The target was an RNA-binding S4 domain-containing protein from Acuticoccus, possibly a single domain of it.

Target sequence: MADDATGQRLDKWLCYARFAKTRTVAQALVEGGKVRVNRVKITQPSRTVRTDDVLTIRLPRDVRVVRVIGFSDRRVSPAETAALYVILSDDG

Starting binder, a nanobody: EVQLVESGGGLVQPGGSLRLSCAASGRTFSILFMGWYRQAPGKGRELVAGINYNGDNTGYADSVKGRFTISRDNAKNTLYLQMNSLRPEDTAVYYCAFRTASSGGILRSGAFYWGQGTLVTVSS

The predicted pose of the binder on its target:
């Protein structure tokens, strides 16, 4: 699927936004049930995420809740991650 | 259009501090991302620090983590970069850059508005 519809595959987005070092690691994260999109557990790495989607990402030592605000055609630097998502507070 | 004006550059000794400011004017209500970039002589432009529109997410290049702090003042539409423990390798022209929602959320080099730059020189 082309990314010009303001969306991107979940596995690509996780890799490019630096939640995983490689696309393969991102796919494993999704398939392992570690990612929710808008509170729904998603196990399909090809699921399209779109602007304003809220992702819950369970990492080995951390849980991140983020709102998607952008997409990249490559894995960004750490400083550039602020262009791809907004960190949300955990809702208790 | 958005106009960006940087200030605060100058000559400083190693270990010193500077605070850069970037004032934005014009149509700023669609800004999603603000960042500081730098370009040393003979080098490409690199992102040093970035901050999202809420100010809740910041990112730093590894070379400046713990030394530089990005912040913004939403009321003044002003972006700041506090630079501490400066080193000679921090010498560069520093640019602020804004990305707006009009790019469809896609991060591309042409999606930014840029300031004119402010020179920072770190030398004895």
């Amino acid at each position: 699927m082309a990314d010009d519809a303001t969306g991107q595959r979940l596995d690509k987005w996780l890799c490019y936004a630096r939640f995983a070092k490689t696309r393969t690691v991102a796919q494993a994260l999704v398939e392992g049930g570690k990612v929710r999109v808008n509170r729904v557990k998603i196990t399909q790495p090809s699921r399209t995420v779109r602007t304003d989607d809220v992702l819950t990402i369970r990492l080995p030592r951390d849980v991140r809740v983020v709102r998607v605000i952008g997409f990249s055609d490559r894995r960004v630097s750490p400083a550039e991650t602020a262009a791809l998502y907004v960190i949300l507070s955990d809702d208790g | 259009e958005v106009q960006l004006v940087e200030s605060g550059g100058g000559l400083v000794q190693p270990g010193g501090s500077l605070r850069l400011s970037c004032a934005a004017s014009g149509r700023t209500f669609s800004i999603l991302f603000m960042g500081w970039y730098r370009q040393a002589p003979g080098k490409g432009r690199e992102l040093v620090a970035g901050i999202n529109y809420n100010g809740d997410n910041t990112g730093y290049a590894d070379s400046v983590k713990g030394r530089f702090t990005i912040s913004r003042d939403n009321a003044k539409n002003t972006l700041y970069l506090q630079m501490n423990s400066l080193r000679p390798e921090d010498t560069a022209v520093y640019y602020c850059a804004f990305r707006t929602a009009s790019s469809g959320g896609i991060l591309r080099s042409g999606a930014f508005y840029w300031g004119q730059g402010t020179l920072v020189t770190v030398s004895s």

The site lay mainly toward the target's C-terminus, where a strand containing Arg67 led through a loop (Ile69 to Ser77) into a short helix (Pro78 to Leu84) and another strand. Residues are numbered sequentially along each chain, without an antibody numbering scheme. All structures and effects came from comparing computed complexes, and none was measured.

In the starting model, the binder's Phe33 and framework Leu47 leaned on the target helix, CDR2 met the strand around target Val86, and CDR3 hydrogen-bonded to the backbone of target Phe71. Each round tested mutations in the binder against the parent sequence, the best design up to that point.

When G105Y/I106F was modeled in round 1, the complex was predicted to be stabilized. In CDR3, Gly105 had offered only a backbone hydrogen bond to target Phe71. Tyr105 kept that bond and added ring contacts with target Thr51 and Phe71. Ile106 had merely grazed Phe71, whereas Phe106 lay against target Asp3, Phe71 and Ser72. The aromatic rings probably buried more surface, though neither could be credited alone. This variant became the parent sequence.

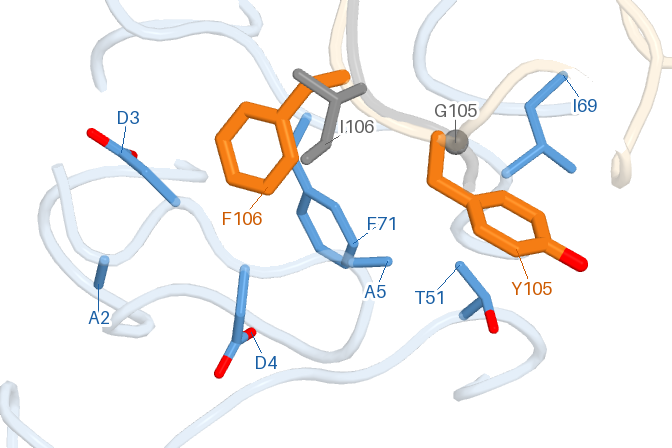
G105Y/I106F near target Asp3, Thr51 and Phe71, with old side chains gray, new ones orange and target residues blue. Here and below, any dashes link polar atoms that lie close in one sampled model; the text counts only contacts that most of the models share.

Once G59T/L107V was made in round 2, the predicted interaction was severely undermined, and no reliable pose emerged. Gly59 in CDR2 had skimmed the target helix, while Leu107 in CDR3 had touched target Glu80 and Ala83 and bonded to the Phe71 backbone. Threonine may have crowded the helix, or the shorter valine may have fallen short of it.

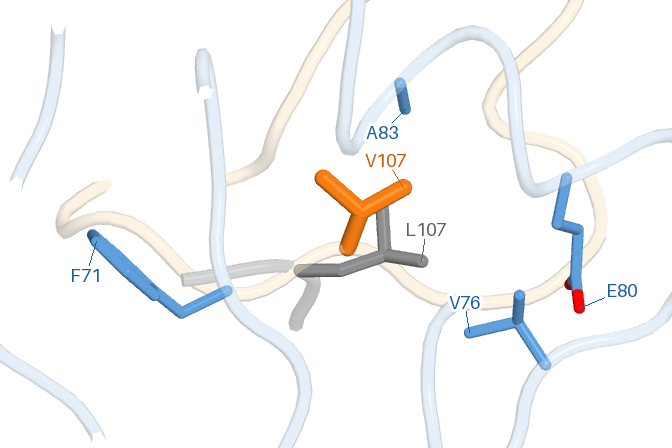
L107V with target Phe71, Glu80 and Ala83.

With G104F in round 3, predicted recognition of the target deteriorated. Gly104 in CDR3 had made no consistent contact, and the variant could not be placed with confidence, so the contacts offered no explanation.

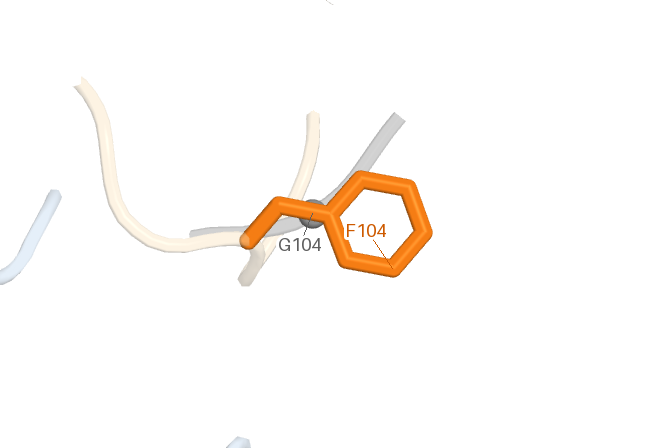
G104F, with no target residue near enough to draw.

In round 4, the interaction with the N52D/N54Q/Y105E variant was predicted to suffer badly, leaving no dependable pose. In CDR2, Asn52 had bonded to the backbone of target Tyr85 and touched Val86, which Asn54 also brushed. Glutamate at 105 removed the ring that had met target Thr51 and Phe71. Adding negative charges against an already acidic target was a plausible cause.

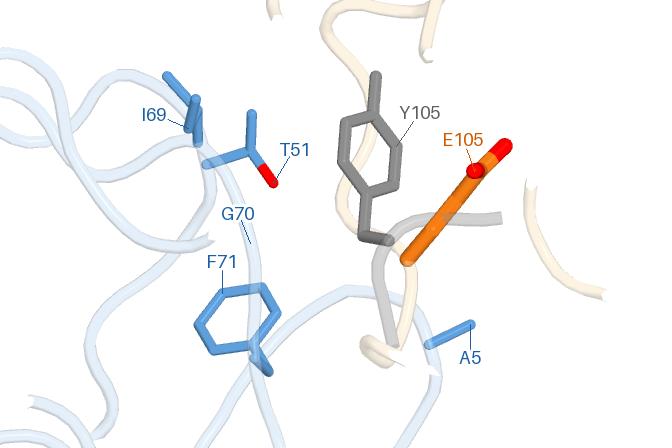
Y105E with target Thr51 and Phe71.

When N57A was modeled in round 5, the complex was predicted to become more stable. Asn57 in CDR2 had contacted target Ala82 and Ile87 and bonded to the Tyr85 backbone. Ala57 instead nestled against target Ala82 and Val86, and the pose shifted. The binder's Asn52 moved from target Tyr85 and Val86 to Ile69, and its Arg99 lost a hydrogen bond to the target Ala83 backbone. Meanwhile, its Asp56 reached target Val86 and formed a salt bridge with Arg67.

A small nonpolar side chain apparently let CDR2 settle more favorably, even at the cost of hydrogen bonds. N57A was carried forward.

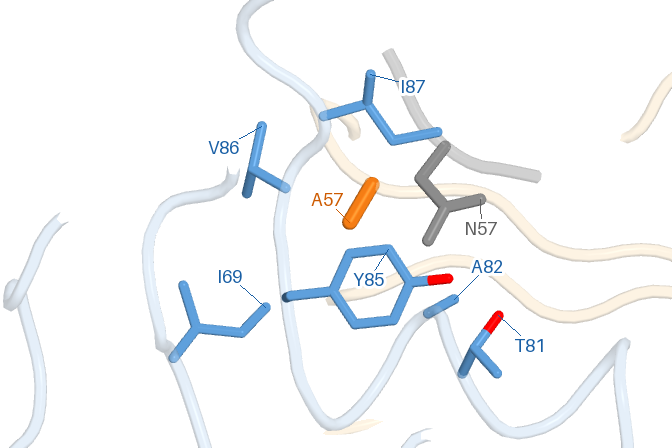
N57A with target Ala82, Tyr85, Val86 and Ile87.

Once G50S was made in round 6, the modeled interaction was greatly weakened, with no trustworthy pose. Gly50 in CDR2 had sat just within reach of target Ala79 and Ala82, where even serine may have been too large.

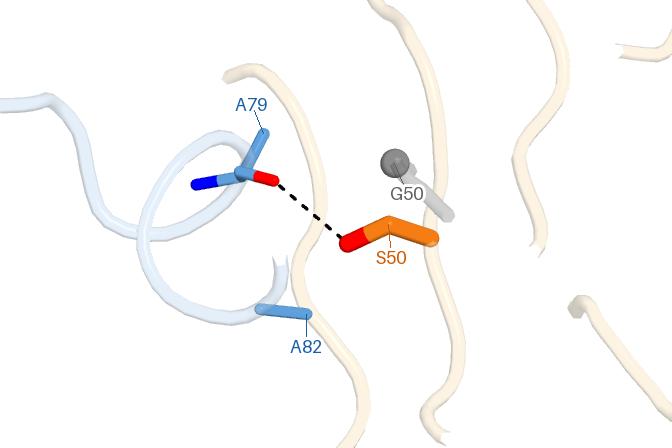
G50S with target Ala79 and Ala82.

With G50N in round 7, predicted recognition deteriorated sharply, again without a reliable pose. Both single mutations at this position suggested that the target helix needed the room glycine left, or that the binder needed glycine's backbone freedom.

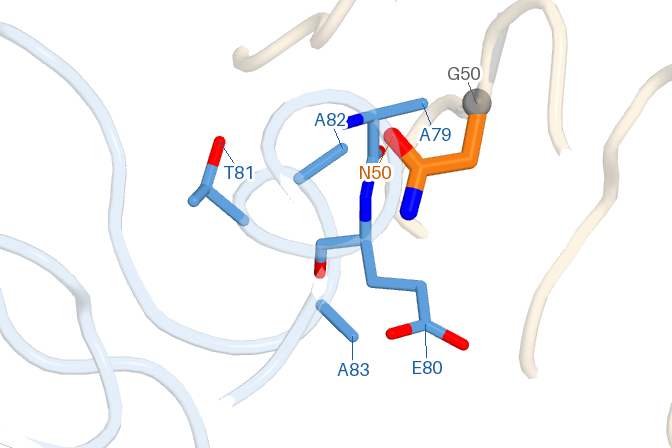
G50N, laid onto the parent's pose, beside target Ala79 to Ala83.

In round 8, the interaction with the L32Y/R99Y/G104F variant was predicted to benefit. Positions 32 in CDR1 and 99 in CDR3 made no steady contact before or after. Gly104 by now bonded to the backbone of target Phe71, and Phe104 preserved that bond while laying its ring against target Thr51 and Phe71.

The same mutation had hurt in round 3, when residue 104 had no steady contact. The shifted pose may have given the ring somewhere to sit, although the two tyrosines could also have contributed. All three mutations entered the parent sequence.

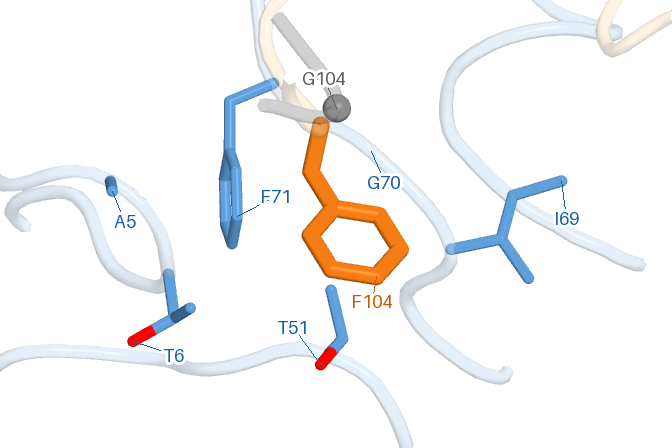
G104F with target Thr51, Gly70 and Phe71.

When D56I/Y105L/R108Y was modeled in round 9, the complex was predicted to be strongly destabilized, and no credible pose remained. The mutations removed the salt bridges from Asp56 to target Arg67 and from Arg108, in CDR3, to target Asp73. They also replaced Tyr105, which had bonded to the backbone of target Asp4 and Gly7 and spread across Phe71 to Asp73. Any of these losses could have mattered.

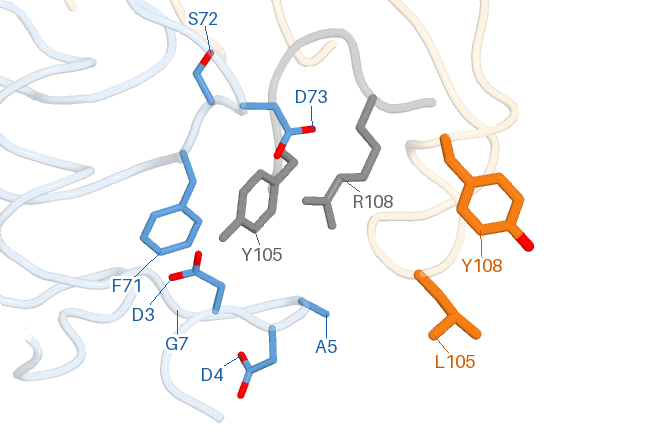
Y105L/R108Y, laid onto the parent's pose, with target Asp4, Gly7, Phe71 and Asp73.

Once T100D/F106M/F112K was made in round 10, the predicted interaction was strengthened. CDR3 positions 100 and 112 had no lasting contact in either form. Phe106 had rested on target Glu80 and Ala83, whereas Met106 fitted among target Gly70, Phe71, Ala83 and Leu84, retaining the backbone bond to Phe71. Flexible, nonpolar methionine seemed suited to this space between loop and helix, though its effect was not isolated.

Nearby, the binder's Leu107 took up target Glu80 and Ala83. Its Phe104 exchanged target Thr51 for Gly7 and lost its backbone bond to Phe71, and its Tyr105 lost the bond to target Asp4. The variant became the parent sequence.

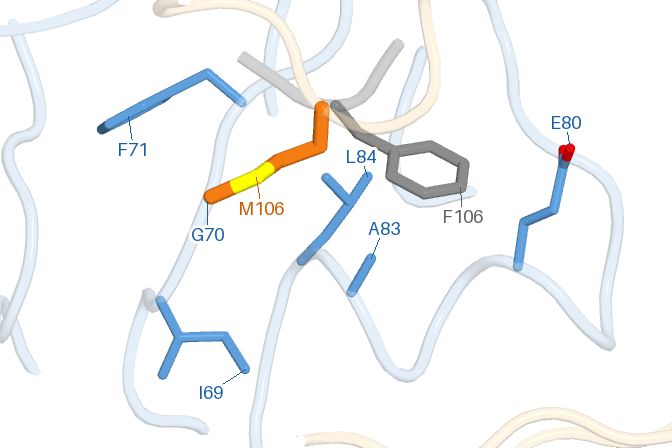
F106M with target Gly70, Phe71, Ala83 and Leu84.

With N52D/Y105R/R108G in round 11, predicted recognition deteriorated greatly. Asp52 touched target Ile69 as asparagine had. Arg105, however, made only a backbone bond to target Phe71, where tyrosine had covered Phe71 to Asp73. Gly108 just brushed target Arg74 and could not pair with Asp73. The binder's Met106 and Leu107 rearranged, and Asp56 lost its salt bridge to target Arg67. Losing the ring and both charge pairs probably outweighed the new contacts.

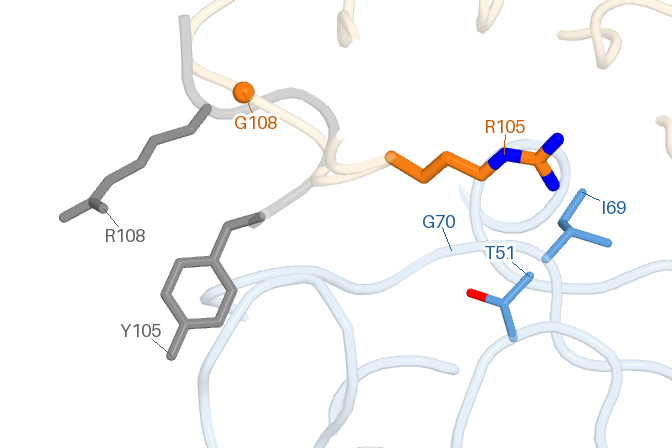
Y105R/R108G, with the old binder laid onto the new pose, near target Thr51, Ile69 and Gly70.

In round 12, the interaction with the D56E/A57D/L107I variant was predicted to suffer heavily, with no convincing pose. Glu56 lengthened the partner of target Arg67, and Ile107 changed the branching of the side chain against target Glu80 and Ala83. Asp57 put a charge where alanine had met nonpolar target Ala82 and Val86, making it a likely but unproven cause.

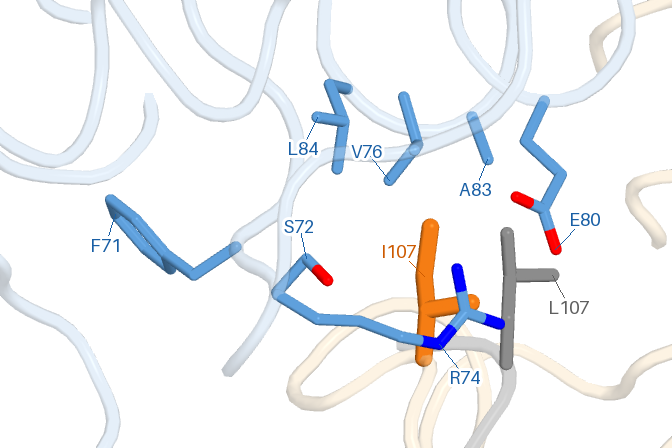
L107I with target Glu80, Ala83 and Leu84.

When T58I/G59N was modeled in round 13, the complex was predicted to be much less stable. CDR2 position 58 stayed at the edge of the interface. Asn59 went well beyond glycine's light touch, contacting target Pro78 and Ala79 and hydrogen-bonding to Thr81 and the Pro78 backbone. Yet the binder's Phe33 lost target Glu80, and its Met106 lost side-chain contact with target Phe71. The added bulk may have disturbed the fit elsewhere, so new hydrogen bonds did not guarantee a better design.

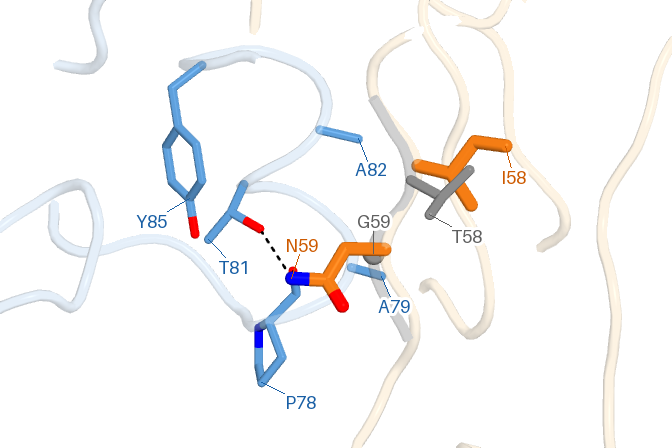
T58I/G59N with target Pro78, Ala79, Thr81 and Ala82.

Once F104V/M106F was made in round 14, the predicted interaction was undermined. Val104 contacted target Thr51 and Phe71 and bonded to the latter's backbone, but gave up the ring's contact with Gly7. Phe106 kept its backbone bond but left target Gly70 and Leu84 for Glu80 and Ala83, and the binder's Leu107 lost target Ala83. A new bond from Tyr105 to the target Gly7 backbone evidently did not compensate.

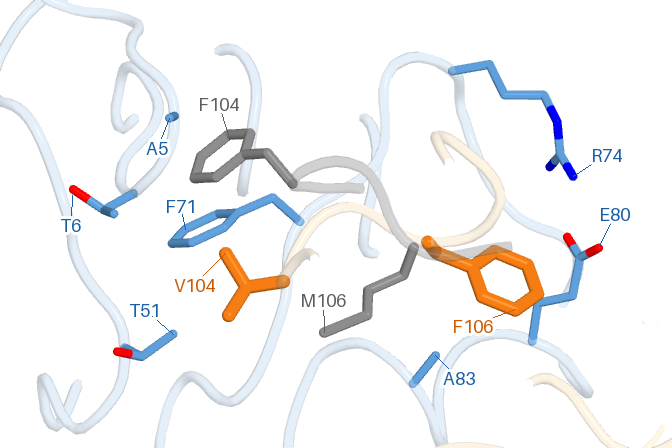
F104V/M106F with target Thr51, Phe71, Glu80 and Ala83.

With M106R in round 15, predicted recognition fell steeply. Arginine still touched target Phe71 but abandoned Gly70, Ala83 and Leu84, bonding instead to the backbone of target Asp3, Asp4 and Gly7. The binder's Phe104 lost target Gly7 and Phe71, and its Tyr105 lost target Ser72. This single mutation suggested that the nonpolar space would not accept a charge.

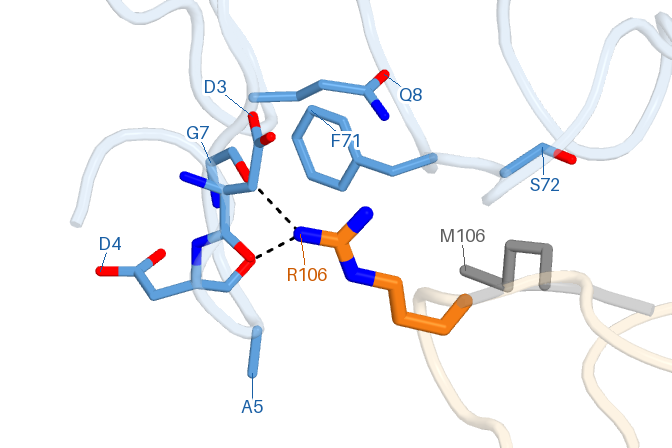
M106R with target Asp3, Asp4, Gly7 and Phe71.

In round 16, the interaction with the Y32A/N52Y/T58S variant was predicted to suffer severely, and its placement was uncertain. Tyr32 and Thr58 had only grazed the target helix, while Asn52 had rested against target Ile69. A bulky tyrosine there may have crowded CDR2, but the three effects could not be separated.

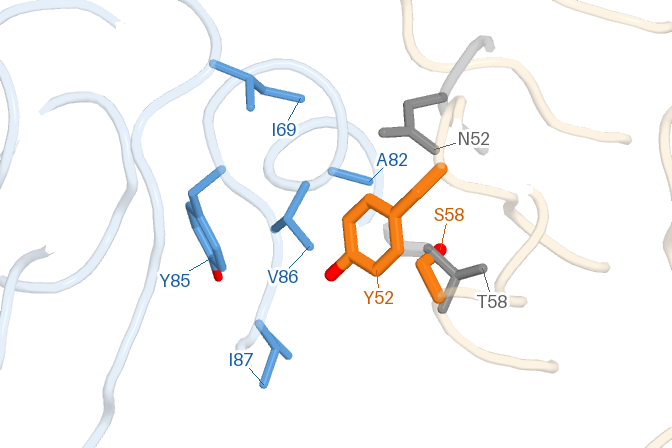
N52Y/T58S with target Ile69, Ala82 and Val86.

When N52G/A57K/G59H was modeled in round 17, the complex was predicted to be greatly destabilized, with no reliable pose. Gly52 removed the side chain touching target Ile69, while Lys57 and His59 replaced tiny residues facing target Ala82, Val86 and the start of the helix. Crowding was again a reasonable inference.

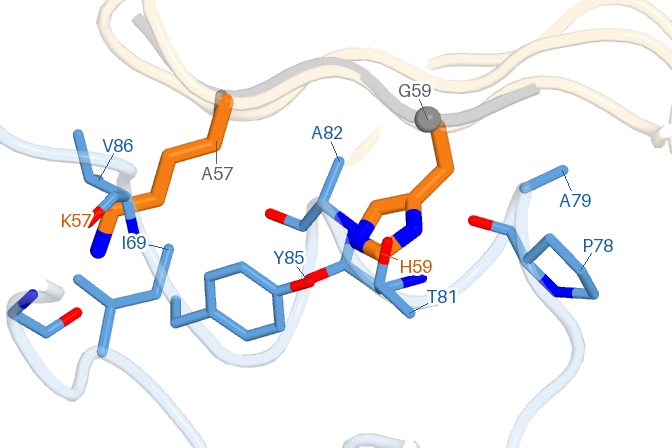
A57K/G59H, laid onto the parent's pose, with target Pro78, Ala79, Ala82 and Val86.

Once F29S/M106F was made in round 18, the predicted interaction was roughly preserved, and the parent sequence was retained. CDR1 position 29 had no steady contact either way. Phe106 kept target Gly70, Ala83 and the Phe71 backbone bond, though it lacked methionine's side-chain contacts with Phe71 and Leu84. Phenylalanine thus seemed tolerable here, hinting that Val104 had contributed to the loss in round 14.

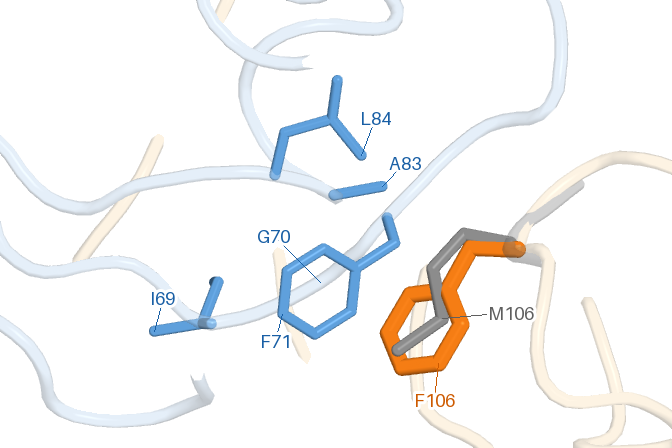
M106F with target Gly70, Phe71, Ala83 and Leu84.

The best design overall came from round 10 and carried L32Y/N57A/R99Y/T100D/G104F/G105Y/I106M/F112K. Its modeled interface was confident, and it was predicted to bind far better than the starting nanobody.

Final sequence: EVQLVESGGGLVQPGGSLRLSCAASGRTFSIYFMGWYRQAPGKGRELVAGINYNGDATGYADSVKGRFTISRDNAKNTLYLQMNSLRPEDTAVYYCAFYDASSFYMLRSGAKYWGQGTLVTVSS

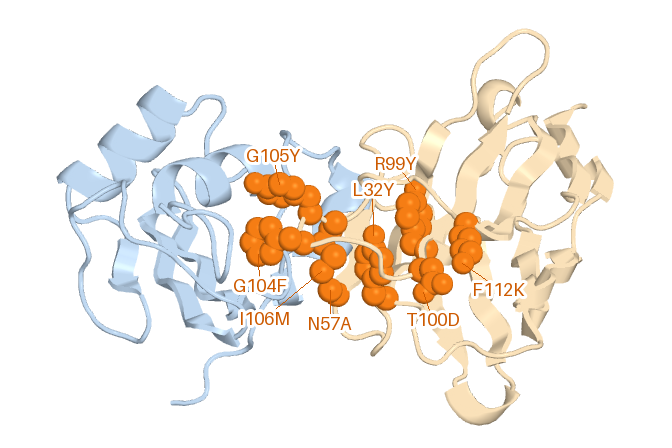
The final complex, with the target pale blue, the binder pale orange and side chains that differ from the start as orange spheres.

Overall, the predictions favored a binder that surrounded target Phe71 with CDR3, using aromatic rings at 104 and 105 and a nonpolar methionine, or perhaps phenylalanine, at 106 with a backbone bond to that residue. The binder's Phe33, Leu47 and Leu107 covered the target helix, and its Asn52 met target Ile69. Salt bridges from Asp56 to target Arg67 and from Arg108 to target Asp73 flanked this core, although neither was tested alone.

Where CDR2 faced the helix and target Val86, the predictions favored very small residues: glycine at 50, alanine at 57 and probably glycine at 59. They argued most clearly against a side chain at 50 and arginine at 106 and, from combined mutations only, against charge at 57, bulk at 59 and removal of the ring at 105.